The target is a DUF4232 domain-containing protein from Streptomyces himalayensis.

Target sequence: MGLRAQTVTLTNCGKQPYRLNGYPSVRVLDENGKVMDGVKAVQGTDSIPMAPPEDAEPGPLILDPGESAQTNLVWRSGAQAGTYLRIAPAAGDEPVTVRVADPLDIGPEGELGATAWHMAEDETAPARPMTAAPTEGAAARR

Starting nanobody, numbered sequentially along the chain: QVQLVESGGGLVQAGGSLRLSCAASGSTRNIFLMGWYRQAPGKQRELVAAIWRGGSTYYADSVKGRFTLSRDNAKNTVYLQMNSLKPEDTAVYYCNVNANREYWGQGTQVTVSS

Computed backbone of the complex, before any changes:
């Protein structure tokens, strides 16, 4: 009956700036790698019961080589067990399949909200205000 | 690893107020969602309030207008101000934090007497 959340990180491992805009395209796969038809991703958290509205606003980001962006997945807990994500930077882009860090225990409504892409923060840094990673110009400079 | 320290629970008369605190320490940089759940005897645990790092909040209908959730990002601490308390608010209140994974406090008892 709880609210669940997990982060997905996209890193530009290429040699050129990579443009992101808006929301990821996400499908959830079971332990056998089959798409879970009872689960669908939605943009943002508005349709996820009891979830606060997302902080991130959709908009363009530029990832230089080595930089990362994140989306936060939010769902209501339940019995639908997801093991993999098929995820793309945007609808129409080539997806990749990744194993989730912890199994997704998705509720019977089957909705998984994804926040808009936002610049990743360094996890090893000391606790800081929300400006620990300078976001105001980094993604837009290039 | 994240460690949570809860405080502020206790016994209070109906109509009174309490303020719960939950301080997170350890690997706290990626905490993006903090909040409170409660569980009354014989009932399922329910979400009371949640707050994103940027301040956007959710409140259960049963507490709207009476409870206020706030966070101090510099201290990685979330506060639940509980006003106009009712006997039906009696429960164990659990801090919940989402970062690289989900973390739970050990719970603090709130008892509201008639």

All structures and binding effects here are computed predictions that only experiments could confirm.

## G54T

G54, in the binder's CDR2, hydrogen-bonds through its backbone to target D55. The calculation disfavors replacing it with threonine. The mutant has no reliable pose to inspect, but a branched side chain may fit poorly where glycine leaves the loop free to bend.

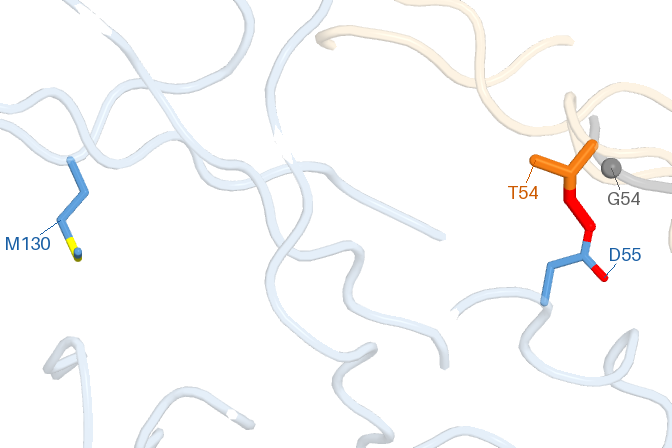
G54T near target D55 and M130, with the old side chain gray, the new one orange and target residues blue. Throughout, dashed lines are the polar contacts of just the one model drawn; a bond that most other predictions lack is treated as absent in the text.

## F32W + S56L + N98R

Binder F32 (CDR1) rests on target A5 and N72, S56 (CDR2) hydrogen-bonds to the target's P53 backbone, and N98 (CDR3) lies against target A5. The mutant is less likely to bind, by the model, and cannot be placed confidently. All three side chains grow and S56 loses its hydroxyl, but their effects cannot be separated.

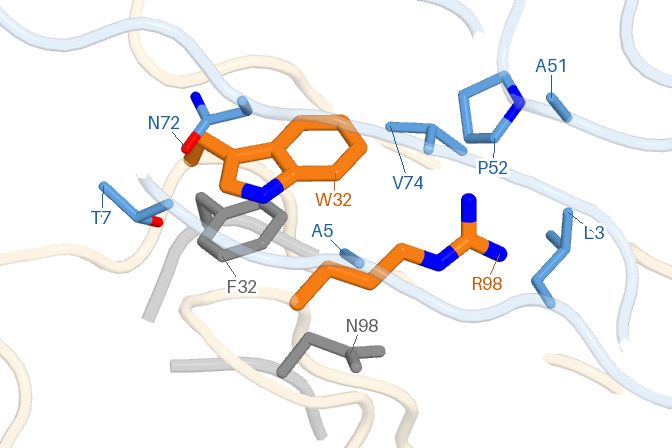
F32W and N98R, with target residues including A5, T7 and N72.

## T57S

T57 in CDR2 only grazes target P52 and P53. Serine gives a large predicted gain, and this mutant becomes the reference.

S57 is just as peripheral. Elsewhere, binder F32 adds target Q6 and T7, and the binder's G55 backbone bonds to target D55. Binder L33 leaves target P52, and W52 leaves target E54 and V74. Removing a methyl group may let the loop settle differently, though the contacts do not explain so large an effect.

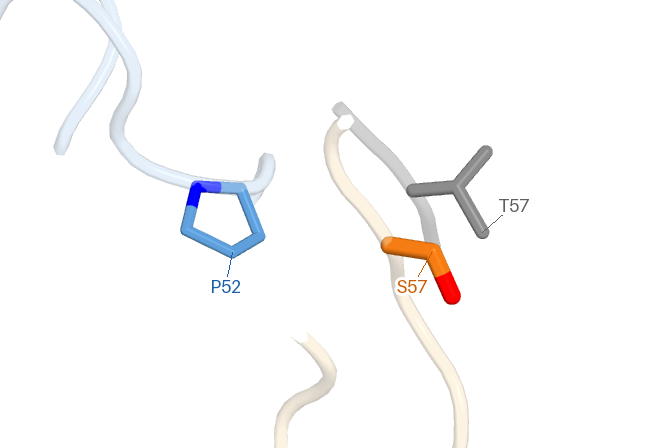
T57S beside target P52.

## G54F

Binder G54 still makes its backbone hydrogen bond to target D55. Phenylalanine here is a predicted loss.

F54 keeps that bond and lies against D55, but the neighboring binder G55 loses its own bond, and F32 slips off target A5 and Q6. Binder L33 and W52 gain some packing. Together with G54T, this suggests that bulky or branched groups suit the spot beside the aspartate poorly.

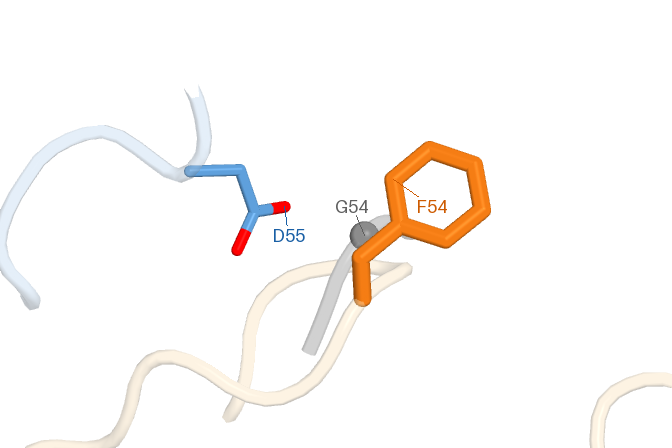
G54F beside target D55.

## G54S + Y58N + A99S

Binder G54 bonds to target D55, Y58 (CDR2) covers target M50 and P52, and A99 (CDR3) has no lasting contact. The calculation favors the combination, which becomes the reference.

S54 hydrogen-bonds to D55. N58 keeps M50 and bonds to the target's A51 backbone, while S99 brushes target A5 and Q6. Binder L33 gains target L3 and A5, and W52 trades target D55 and N72 for A5. The bond from binder G55 is lost. Small polar side chains plausibly suit the acid and the exposed backbone, but no single mutation can be credited.

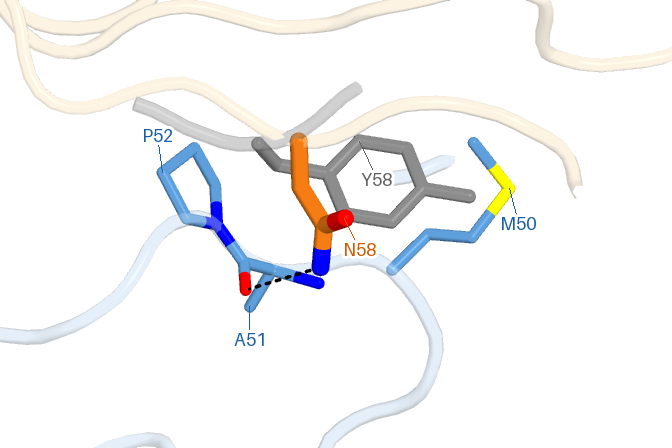
Y58N with target M50, A51 and P52.

## F32Q + L33I + S57V

Binder F32 now sits on target T7, its neighbor L33 contacts target L3, A5 and P52, and S57 skims target P52 and P53. Changing all three brings a large predicted loss, with no dependable pose. Valine restores the branching that T57S removed, which could contribute, as could either CDR1 mutation.

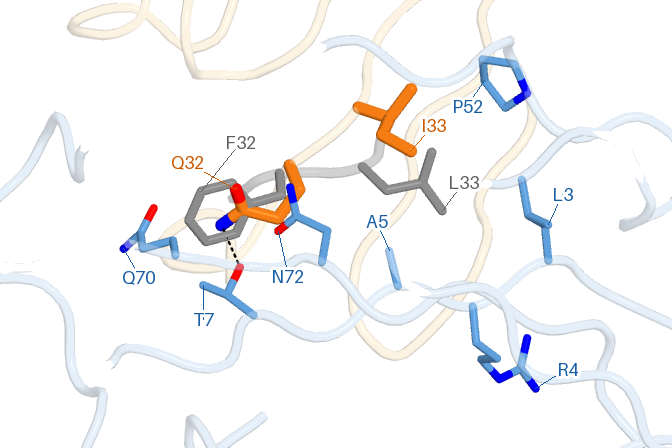
L33I and F32Q, with target residues including L3, A5, T7 and P52.

## R29H

R29 in CDR1 leans on target T124. With histidine, predicted binding is about the same, and the reference stays. H29 makes only glancing contact with target E123, so the arginine's packing seems to matter little.

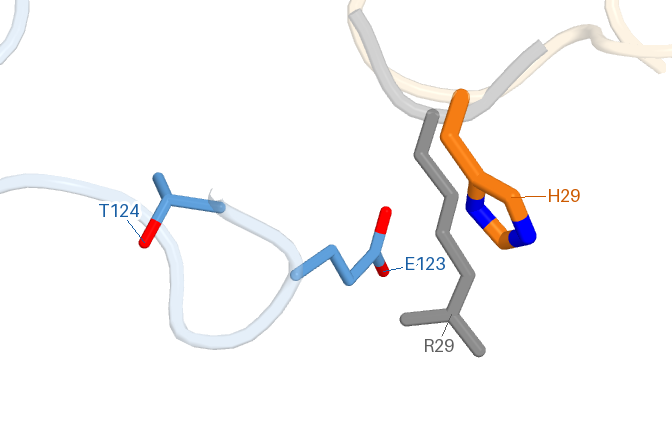
R29H near target E123 and T124.

## R29N

The same arginine, resting on target T124, becomes asparagine. The calculation is indifferent, and R29 is retained. N29 has no persistent target contact, further suggesting that this position lies outside the core interface.

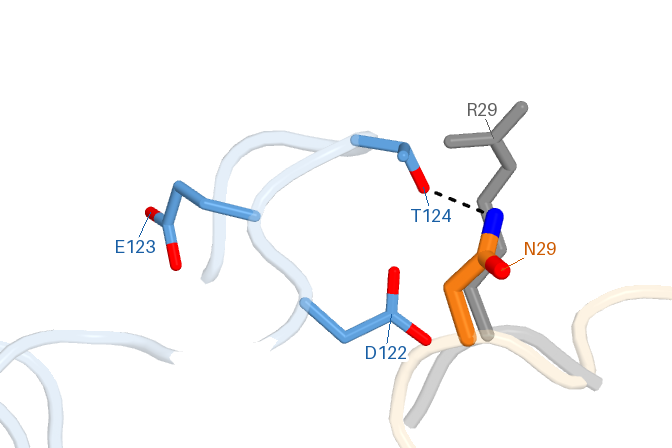
R29N near target D122, E123 and T124.

## N58S

Binder N58 touches target M50 and hydrogen-bonds to the A51 backbone. Serine is about as likely to bind, by the model, and is not carried forward. S58 bonds to the M50 backbone instead and packs against M50 and P52. Either small polar residue appears able to find a backbone partner along this target loop.

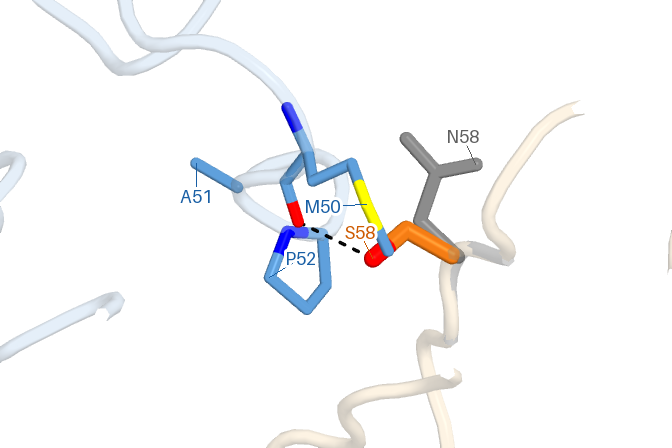
N58S with target M50, A51 and P52.

## R101M

R101 in CDR3 lies against target D102 and forms a salt bridge with it. Methionine is neutral in the calculation, leaving the reference unchanged. M101 keeps the packing without the charge, and binder E102 loses a backbone hydrogen bond to target D102. The salt bridge appears dispensable, perhaps because water competes for it.

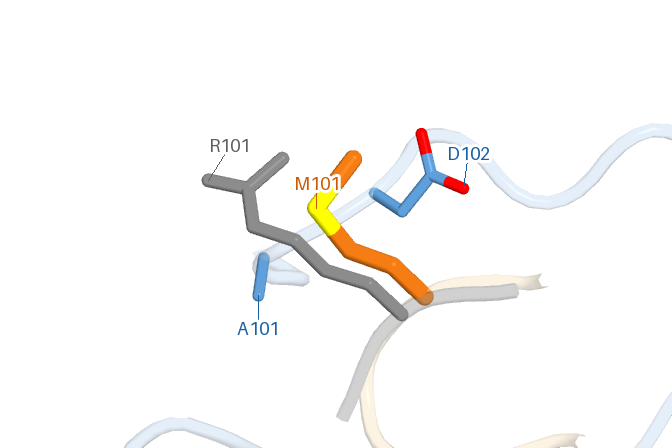
R101M with target A101 and D102.

## F32V

In the reference, binder F32 packs against target T7. The valine mutant is more likely to bind, by the model, and becomes the reference.

V32 sits on target A5 and N72. Binder W52 regains N72, and binder N100 and R101 both reach target A101. A compact hydrophobic side chain probably fits these target strands better than the ring, letting the other loops move closer.

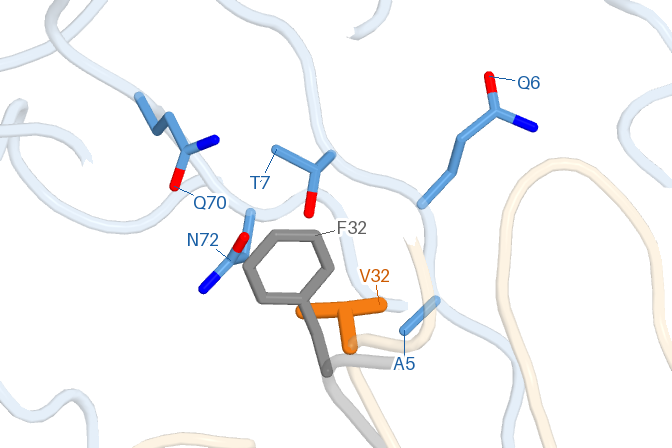
F32V, with target residues including A5, T7 and N72.

## N30G + A50L + N98R

Binder N30 (CDR1) just reaches target P126 and A127, and A50 (CDR2) rests on target P52. N98 now packs on target R4 and A5, hydrogen-bonding to R4 and the A5 backbone. The calculation strongly disfavors this mutant and finds no trustworthy pose. Leucine may crowd P52, and R98 would bring a positive charge next to R4, but neither is tested alone.

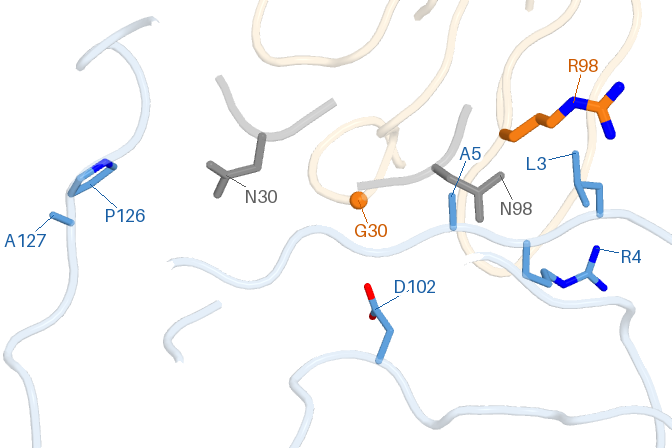
N98R and N30G, with target residues including R4, A5, P126 and A127.

## R29P + V32L + L33F

In CDR1, R29 lightly touches target T124 and A125, V32 contacts target A5 and N72, and L33 spans target L3, A5 and P52. The result is a large predicted loss.

P29 grazes target P126, L32 keeps only A5, and F33 lies along target L3, R4 and A5, away from P52. Binder W52 loses its bond to the P52 backbone, N58 its packing on P52, and N98 its packing on A5. The larger side chains may pry the interface apart, although proline could also distort CDR1.

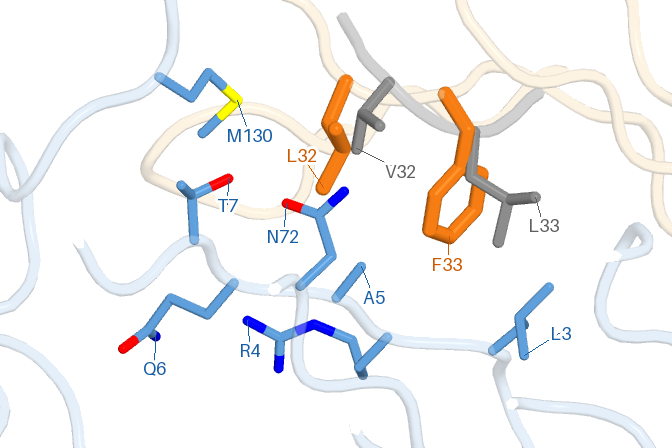
V32L and L33F, with target residues including L3, R4, A5 and N72.

## L33Q + N58L + N98Y

Binder L33 touches target L3, A5 and P52. N58 packs on target M50 and P52 and bonds to the A51 backbone, while N98 bonds to target R4 and A5. By the model, the mutant is far less likely to bind, and its pose is uncertain. It puts a polar group in a hydrophobic patch and removes both hydrogen-bonding amides, any of which might be costly.

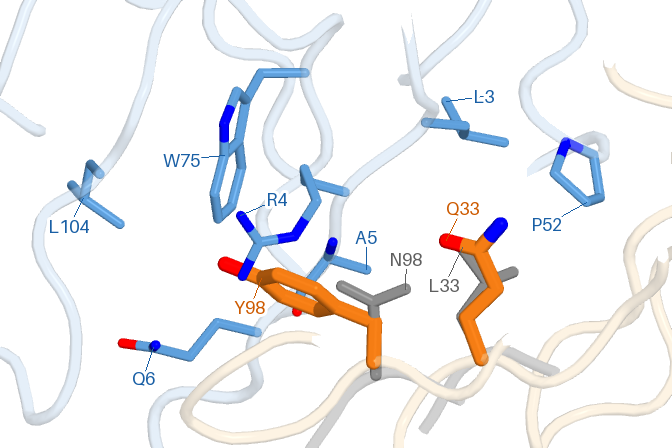
N98Y and L33Q laid onto the earlier design's pose, with target residues including L3, R4, A5 and P52.

## N98L

Binder N98 packs against target R4 and A5 and hydrogen-bonds to both. Leucine is disfavored by the calculation.

L98 packs on target L3, R4 and A5, but its side chain cannot hydrogen-bond. Binder V32 also loses A5, and binder N100 and R101 leave target A101. Since leucine is close to asparagine in size, the amide's bonding is probably what matters.

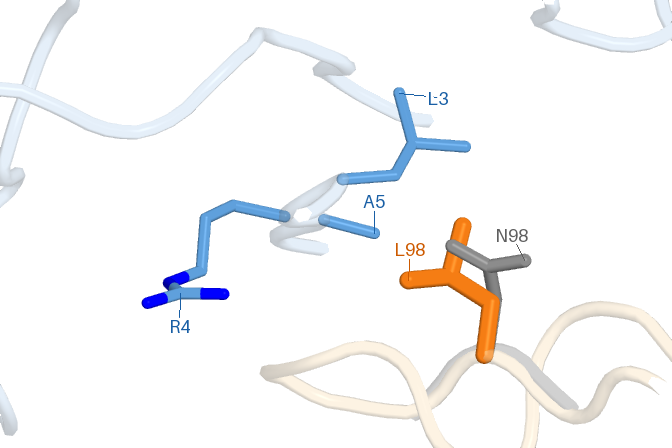
N98L with target L3, R4 and A5, the old binder laid onto the new pose.

## R101H

Binder R101 contacts target A101 and D102, with a salt bridge to the latter. Histidine gives no clear predicted change, so the reference stands. H101 keeps both contacts and hydrogen-bonds to D102, while binder N100 loses target A101. As with methionine, the full positive charge seems unnecessary.

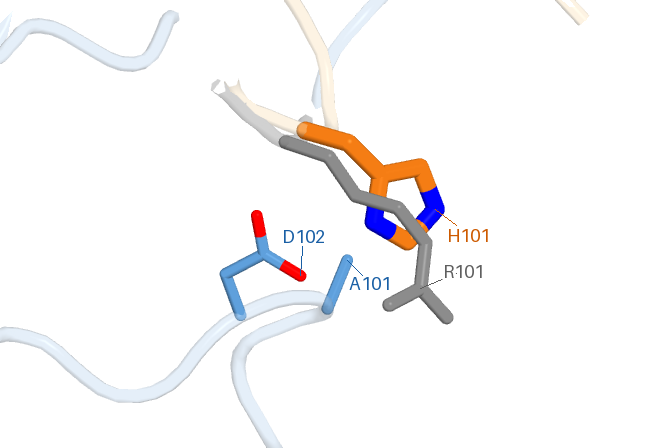
R101H with target A101 and D102.

## The best design

The best design carries F32V + G54S + T57S + Y58N + A99S. It has a confidently modelled interface and a large predicted gain over the start.

Final sequence: QVQLVESGGGLVQAGGSLRLSCAASGSTRNIVLMGWYRQAPGKQRELVAAIWRSGSSNYADSVKGRFTLSRDNAKNTVYLQMNSLKPEDTAVYYCNVNSNREYWGQGTQVTVSS

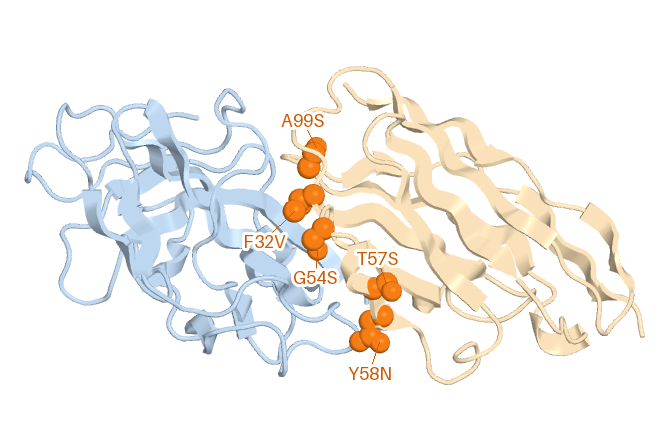
The final complex, with the target pale blue, the binder pale orange and side chains that differ from the start as orange spheres.

## What the target wants

The predictions favor compact hydrophobic residues against the target's L3–A5 strand, N72 and P52: valine at binder position 32, with L33 and A50 retained. Binder W52 bridges target A5, P52, N72 and V74, and framework Y37 and L47 meet target L3, though these three were never varied.

Along the target's M50–D55 loop, the model prefers small polar side chains: serine at binder 54, 56 and 57, and asparagine or serine at 58. The support for S57 is direct, whereas that for S54 and S56 comes from combined mutations. Binder N98 is worth keeping for its hydrogen bonds to target R4 and A5.

Binder R53 and E102 form salt bridges with target E121 and R4, whose value is untested. Binder positions 29 and 101 tolerate substitution without predicted benefit. The calculations argue against bulky or branched residues at binder 54, against replacing the amide at 98, and against enlarging several interface side chains at once.